The starting design is an antibody Fv, a heavy and a light variable domain, modelled against the delta subunit of a bacterial 2-oxoglutarate ferredoxin oxidoreductase.

Target: MAKMTVLFERCKGCGLCTTACPKHIVAISKEKRNKKGYFTAACTDDAACIGCAMCAMMCPDCAITVEK

Starting design: VH: EVQLVESGGVLVKPGGSLKLSCAASGFTFSSYFMSWVRQTPEKRLEWVATITDDGENTYYTDDVKGRFTVSRDNARNNLFLQMSHLRSEDTGIYYCSRIARYLYFDFWGRGTTLTVSS VL: DIQMTQSPTSLSVSVGETVTITCRISENVYKVLAWYQQKEGKSPQLLVYAADRLQDGVPSRFSGSGSGTQYSLKINSLQSEDFGNYYCQHFRNGYFTFGGGTKVEIK

Here is the predicted structure of the unmutated complex.
Amino acid sequence: MAKMTVLFERCKGCGLCTTACPKHIVAISKEKRNKKGYFTAACTDDAACIGCAMCAMMCPDCAITVEK
Amino acid sequence: EVQLVESGGVLVKPGGSLKLSCAASGFTFSSYFMSWVRQTPEKRLEWVATITDDGENTYYTDDVKGRFTVSRDNARNNLFLQMSHLRSEDTGIYYCSRIARYLYFDFWGRGTTLTVSS
Amino acid sequence: DIQMTQSPTSLSVSVGETVTITCRISENVYKVLAWYQQKEGKSPQLLVYAADRLQDGVPSRFSGSGSGTQYSLKINSLQSEDFGNYYCQHFRNGYFTFGGGTKVEIK
Repeated sequence: MAKMTVLFERCKGCGLCTTACPKHIVAISKEKRNKKGYFTAACTDDAACIGCAMCAMMCPDCAITVEK
Repeated sequence: EVQLVESGGVLVKPGGSLKLSCAASGFTFSSYFMSWVRQTPEKRLEWVATITDDGENTYYTDDVKGRFTVSRDNARNNLFLQMSHLRSEDTGIYYCSRIARYLYFDFWGRGTTLTVSS
Repeated sequence: DIQMTQSPTSLSVSVGETVTITCRISENVYKVLAWYQQKEGKSPQLLVYAADRLQDGVPSRFSGSGSGTQYSLKINSLQSEDFGNYYCQHFRNGYFTFGGGTKVEIK
């Protein structure tokens, strides 16, 4: 079961990962800010994740993990 | 240091099949996404296919879906492109390329030439 | 599909001139853009990644810039070894797209 997870306190909300996802299921969440004040990336549909890790490869902050 | 050596390009008739190979050395092959990129006779570059580091996900440009299959052998450091139903538009130089972070091609092989002609 | 327009299609220039090549994209690409050089008879080589970061070993006379929908590659004081073809490249939504190329040739 594939899943991408954002490390909440590491993400700086740059949005690069949202452009990388071939399933269009990564977005910047506006629900809450981390300790540094950033809204962070999140998966919008866990069931659609295919585990390709393109989001993680795009992240300049190494804030995304992908498990398969 | 990093070496990518493609092979298998030949003259093939339309409708034919062919498998290209790429031998990788000088880096931890199994840690990198890999791609095939082709160059047309008009010198245009066209991305063909990508495979993830563990080989579990593959991606293809629309033009080749259903005809081409990218695969890898991480134990032997090889990347492959199996092609079928070849068309004259598939003619070109095929490059094996390594994908770095930010999803760009940081190393390219020397290329192998495929000609599809009657 | 994202449309990429690379301009000019060709340049005829002398050694020592400054060259600017432009890549325009139909959507914001958030600096997810690379530049490649291909010399005659050789494979492409990466020059710039992430719009403005120079690959190791690339001379400092090369620089990338831009944001949003417009990006440029600049060659200050062009050298004889810089003649060849230049391509921009973008990645989005699982797809890689190349610009049409710019031939830089001796005047």

Residues are numbered sequentially along each chain, not by an antibody scheme. Every structure and binding change here comes from computation, not from the lab.

Heavy Phe33, Tyr59 and Leu103 and light Val32 and Phe91 cover the target's helical Met54, Met57 and Met58. Heavy CDR-H2 reaches the target's Ile50, Cys52 and Lys68, while light CDR-L1 and CDR-L3 meet its Thr19. Binder residues are marked heavy or light; the partners they touch belong to the target. This design is the first baseline, and only a mutant that improves on the baseline replaces it.

Would heavy Asn57Tyr change how the antibody binds? This CDR-H2 asparagine hydrogen-bonds to the Ile50 backbone and rests against Cys52.

Prediction: Yes, it binds more weakly. The model cannot place the mutant reliably. Tyrosine may be too long to preserve that backbone bond.

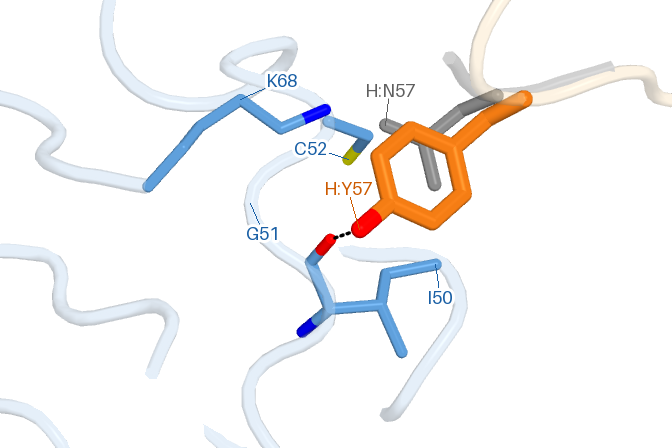
Heavy Asn57Tyr near Ile50 and Cys52, with the old side chain gray, the new one orange and target residues blue. Each close-up shows one of several predicted models, with close polar atoms joined by dashes; a bond that most other predictions lack is treated as absent in the text.

Does heavy Arg101Tyr + light Gly94Ser reduce binding? The CDR-H3 arginine hydrogen-bonds to the Cys59 backbone, and the CDR-L3 glycine grazes Ala20, Pro22 and Met54.

Prediction: Yes, it reduces it. No dependable pose emerges. Losing arginine's long reach to the backbone could be responsible, as could a hydroxyl beside nonpolar residues.

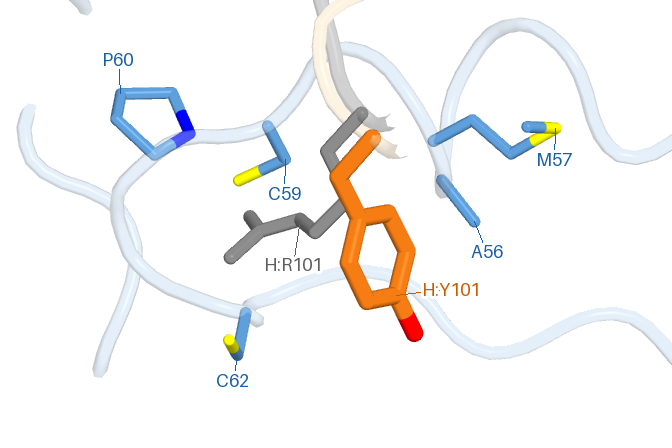
Heavy Arg101Tyr near Ala56, Cys59 and Pro60.

Is heavy Thr52Ile + heavy Ile99Thr + light Tyr30Gly deleterious to binding? Heavy Thr52 lies against Cys52, heavy Ile99 brushes Met57, and light Tyr30 leans on Thr19.

Prediction: Yes, deleterious. The pose is uncertain, so contacts cannot explain the loss or single out a replacement.

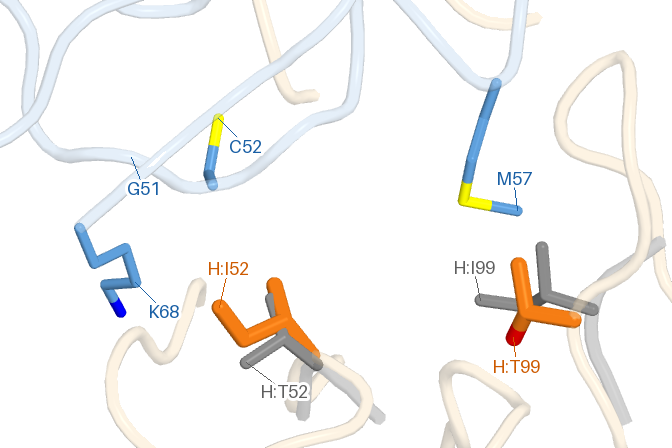
Heavy Thr52Ile + Ile99Thr near Cys52 and Met57.

What happens with heavy Phe33Glu + heavy Tyr102Phe + light Tyr30Trp? Heavy Phe33 covers Met57, heavy Tyr102 touches Pro60 and shares a backbone hydrogen bond with Met57, and light Tyr30 meets Thr19.

Prediction: Binding probably deteriorates sharply, with no trustworthy pose. A charge against methionine is the likeliest cause, since burying a carboxylate is costly, though the other replacements may contribute.

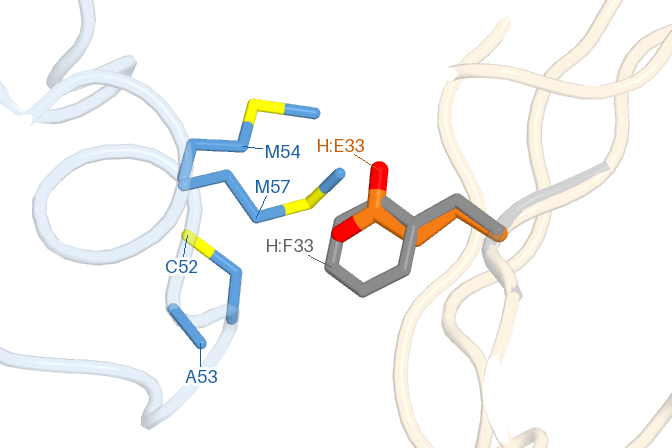
Heavy Phe33Glu near Met54 and Met57, laid onto the earlier design's pose.

If you tried heavy Asn57Ser + light Gly94Asp, what would you anticipate? The asparagine bonds to the Ile50 backbone, and the glycine sits near Ala20, Pro22 and Met54.

Prediction: A large decline. The model finds no convincing placement. Serine may fall short of Ile50, and aspartate would bring charge into nonpolar surroundings.

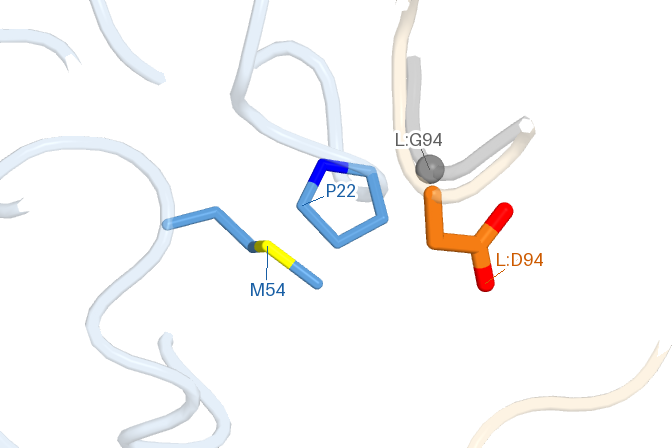
Light Gly94Asp near Pro22 and Met54.

Would heavy Leu103Phe + light Gly94Ala alter binding? The CDR-H3 leucine contacts Met57 and Met58, while the glycine only skims Ala20, Pro22 and Met54.

Prediction: Yes, it binds more strongly, and both replacements enter the baseline. Heavy Phe103 keeps the leucine's partners and adds Met54, which light Ala94 also meets. Light Asn93 gains hydrogen bonds to the Thr19 and Cys21 backbones, although heavy Asp54, heavy Asn57 and light Phe91 lose some packing. Fuller nonpolar cover of the methionines plausibly explains the gain.

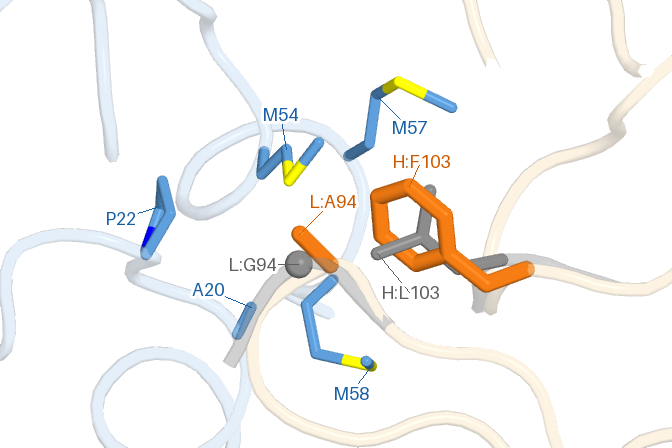
Heavy Leu103Phe + light Gly94Ala near Met54, Met57 and Met58.

Does heavy Asp54Met + heavy Tyr102Asp reduce binding? In the new baseline the aspartate only just reaches Lys68, and the tyrosine lies on Met58 and Pro60.

Prediction: Yes, binding weakens. The new methionine finds no steady partner, and heavy Asp102 merely grazes Met57 and Met58. Heavy Arg101 gains a bond to the Ala56 backbone, but that apparently cannot offset removing an acid near lysine, adding one near methionines, or both.

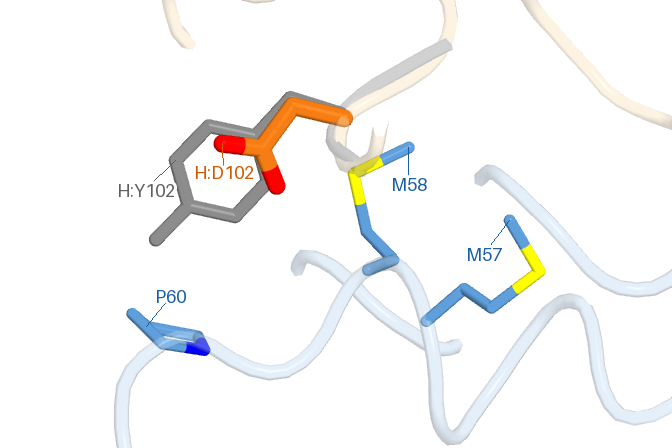
Heavy Tyr102Asp near Met57, Met58 and Pro60.

Is heavy Asn57Met + heavy Tyr59Leu deleterious? The asparagine now only brushes Ile50, Cys52 and Lys68, while the tyrosine spans Pro22 and Met54.

Prediction: Yes, it impairs binding. The new methionine settles against Pro22, Ile50 and Cys52, but the leucine retains only Met54. Light Asn93 loses its recently gained hydrogen bonds, and light Ala94 leaves Met54. The tyrosine ring may help seat the neighbouring light loop.

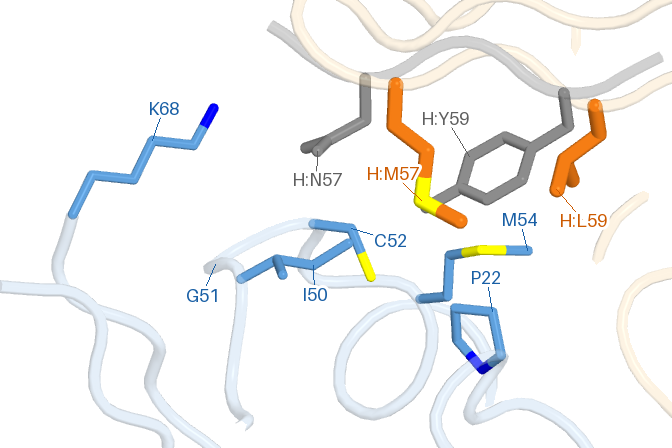
Heavy Asn57Met + Tyr59Leu near Pro22, Ile50, Cys52 and Met54.

What happens when the antibody carries light Asn93Tyr? The asparagine touches His24 and bonds to the Thr19 and Cys21 backbones, while its own backbone also pairs with Thr19.

Prediction: Binding probably stays level, so the baseline stands. Tyrosine keeps the backbone pairing and rests on Thr19 and His24. Ring packing seems to compensate for the lost side-chain hydrogen bonds.

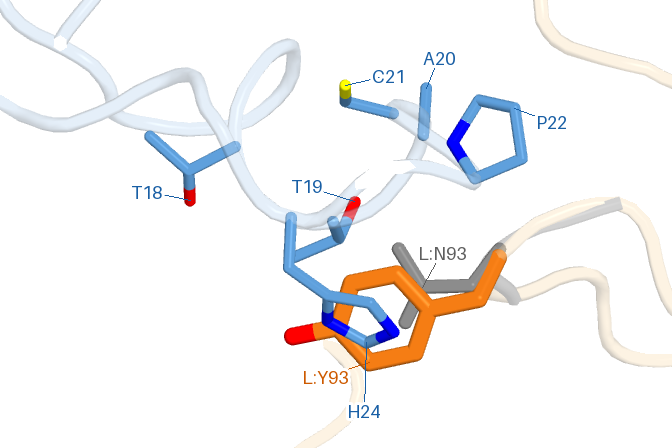
Light Asn93Tyr near Thr19, Cys21 and His24.

What would you anticipate from heavy Ile99Val + heavy Tyr102Lys? The isoleucine hardly reaches Met57, and the tyrosine contacts Met58 and Pro60.

Prediction: Essentially no change, and neither is kept. Valine has no lasting target contact. Lysine touches Pro60 and pairs backbone to backbone with Met57, while heavy Arg101 gains a bond to the Ala56 backbone. An aromatic ring appears dispensable at heavy 102.

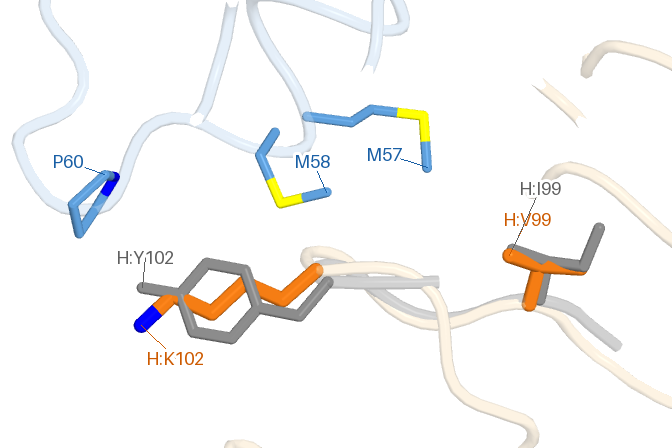
Heavy Ile99Val + Tyr102Lys near Met57, Met58 and Pro60.

Would heavy Asn57His make the antibody bind differently? The asparagine is only loosely in touch with Ile50, Cys52 and Lys68.

Prediction: Yes, more strongly, making this the baseline. Histidine hydrogen-bonds to the Ile50 backbone and packs against Ile50 and Cys52, while heavy Asp53 gains a salt bridge to Lys68. Its compact polar ring probably combines bonding with packing, where tyrosine may have been too long.

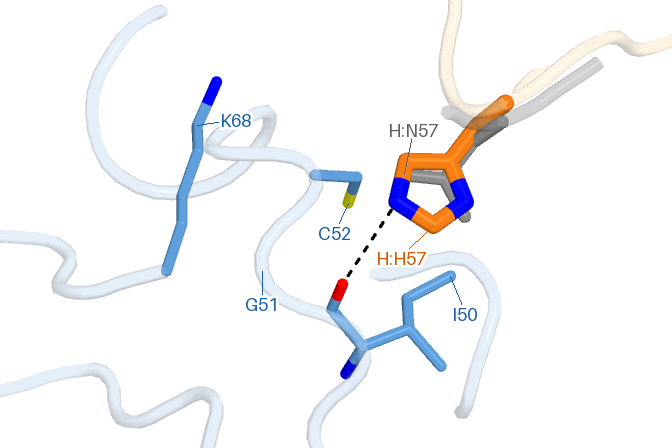
Heavy Asn57His near Ile50, Cys52 and Lys68.

Does light Tyr30Asp + light Arg92Glu + light Asn93Tyr reduce binding? Light Tyr30 rests on Thr19, which light Arg92 grazes. Light Asn93 bonds to the Thr19 and Cys21 backbones and contacts Cys21 and His24.

Prediction: No, it increases it, and all are carried forward. The aspartate skims Cys14 and Leu16, the glutamate skims Thr19, and light Val32 slips off Met58. Light Tyr93 keeps the backbone pairing with Thr19 and lies on Thr19 and His24. That tyrosine was neutral alone in an earlier baseline, so the acids may matter, but the contacts do not show how.

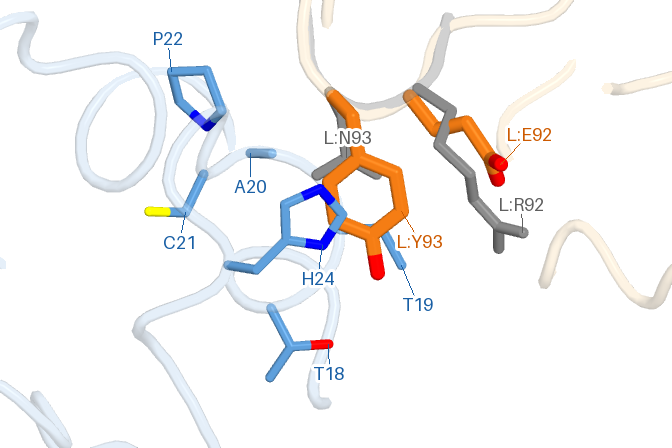
Light Arg92Glu + Asn93Tyr near Thr19, Cys21 and His24.

Is heavy Thr52Ile + heavy Tyr102Arg deleterious? The threonine now just brushes Cys52. The tyrosine covers Met58 and Pro60 and pairs with the Met57 backbone.

Prediction: No; it is advantageous and becomes the baseline. Isoleucine lightly touches Cys52, Met54 and Lys68, and arginine keeps only the backbone pairing. Heavy Arg101 now packs against Met57 and light Val32 regains Met58, though heavy His57 loses its packing on Cys52. The benefit may lie in how these neighbours settle. Heavy Thr52Ile also appeared in a weaker mutant, a reminder that a combination's outcome does not judge each part.

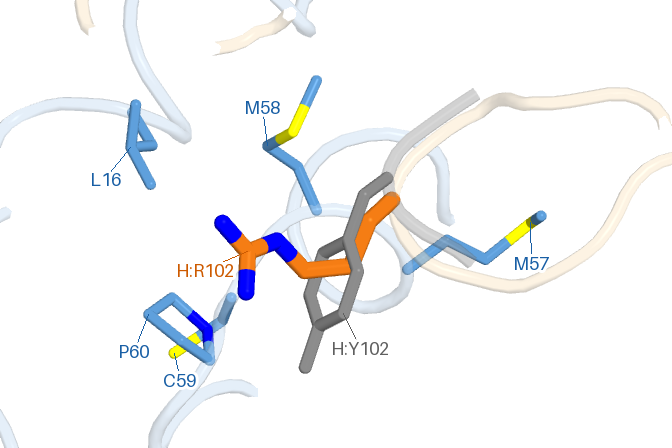
Heavy Tyr102Arg near Met57, Met58 and Pro60.

What happens with heavy Phe33His + heavy Asp54Val? The phenylalanine covers Met54 and Met57, and the aspartate forms a salt bridge with Lys68.

Prediction: Binding probably deteriorates greatly, and the pose becomes unreliable. A more polar ring may suit the methionines poorly, and valine cannot form the salt bridge.

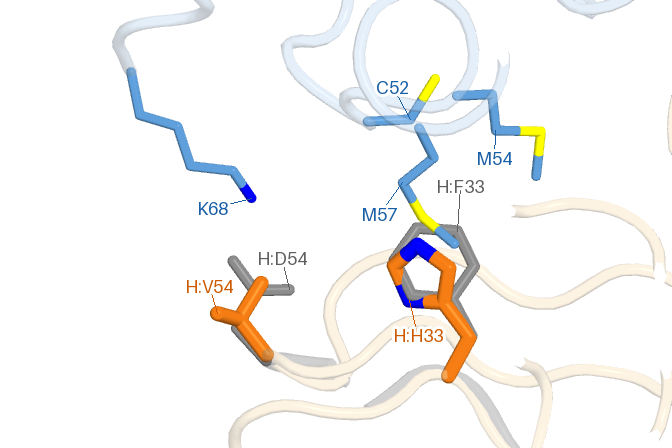
Heavy Phe33His + Asp54Val near Met54, Met57 and Lys68, laid onto the earlier design's pose.

If you tried heavy Phe33Ala + heavy Arg102Gly, what would you expect? The phenylalanine sits on Met54 and Met57, and the arginine's backbone pairs with Met57.

Prediction: A steep decline. Alanine scarcely reaches Met57, and new packing by heavy Ile52 on Met54 and heavy His57 on Cys52 does not compensate. Glycine preserves the backbone bond, which points toward the missing ring, although glycine could also loosen the loop.

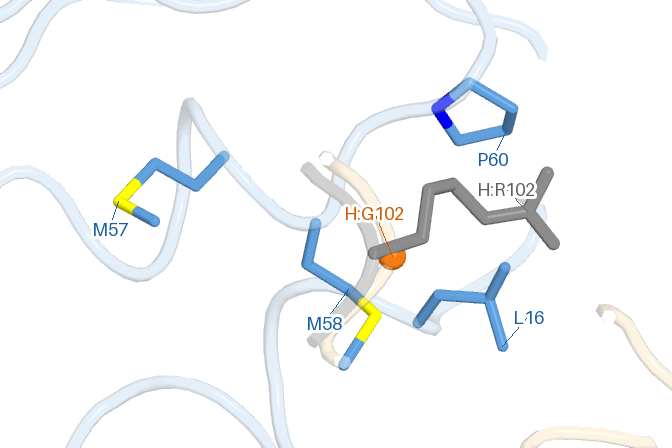
Heavy Arg102Gly near Met57, Met58 and Pro60.

The best design carries heavy Thr52Ile + Asn57His + Tyr102Arg + Leu103Phe and light Tyr30Asp + Arg92Glu + Asn93Tyr + Gly94Ala. It is predicted to bind far better than the start, with a confidently modelled interface.

Final design: VH: EVQLVESGGVLVKPGGSLKLSCAASGFTFSSYFMSWVRQTPEKRLEWVATIIDDGEHTYYTDDVKGRFTVSRDNARNNLFLQMSHLRSEDTGIYYCSRIARRFYFDFWGRGTTLTVSS VL: DIQMTQSPTSLSVSVGETVTITCRISENVDKVLAWYQQKEGKSPQLLVYAADRLQDGVPSRFSGSGSGTQYSLKINSLQSEDFGNYYCQHFEYAYFTFGGGTKVEIK

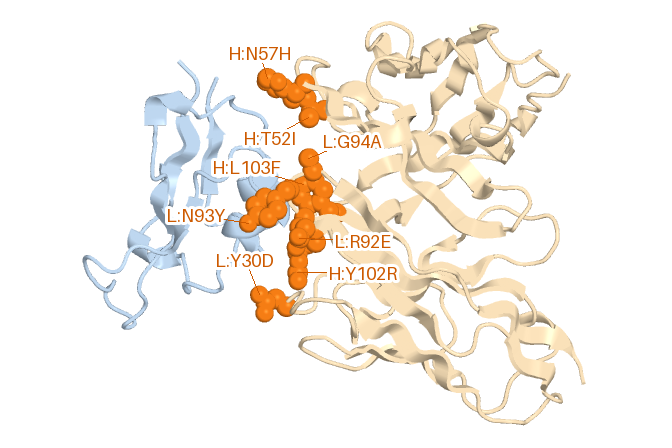
The final complex, with the target pale blue, the binder pale orange and side chains that differ from the start as orange spheres.

The predictions favor nonpolar cover over the target's Met54, Met57 and Met58: aromatic rings at heavy 33, 59 and 103 and light 91, supported by light Val32 and a small alanine at light 94. Around that core they favor hydrogen bonds to the target's backbone, from heavy His57 to Ile50 and heavy Arg101 to Ala56 and Cys59, plus an acid at heavy 54 facing Lys68. Heavy 102 and light 93 bond through their own backbones and accept more than one side chain, with arginine and tyrosine in the best design.

The models argue against tyrosine at heavy 57 and, less directly because other replacements came along, against polar residues at light 94 or an acid at heavy 102. Above all, they favor keeping heavy Phe33, since every mutant that replaces it is predicted to bind far worse.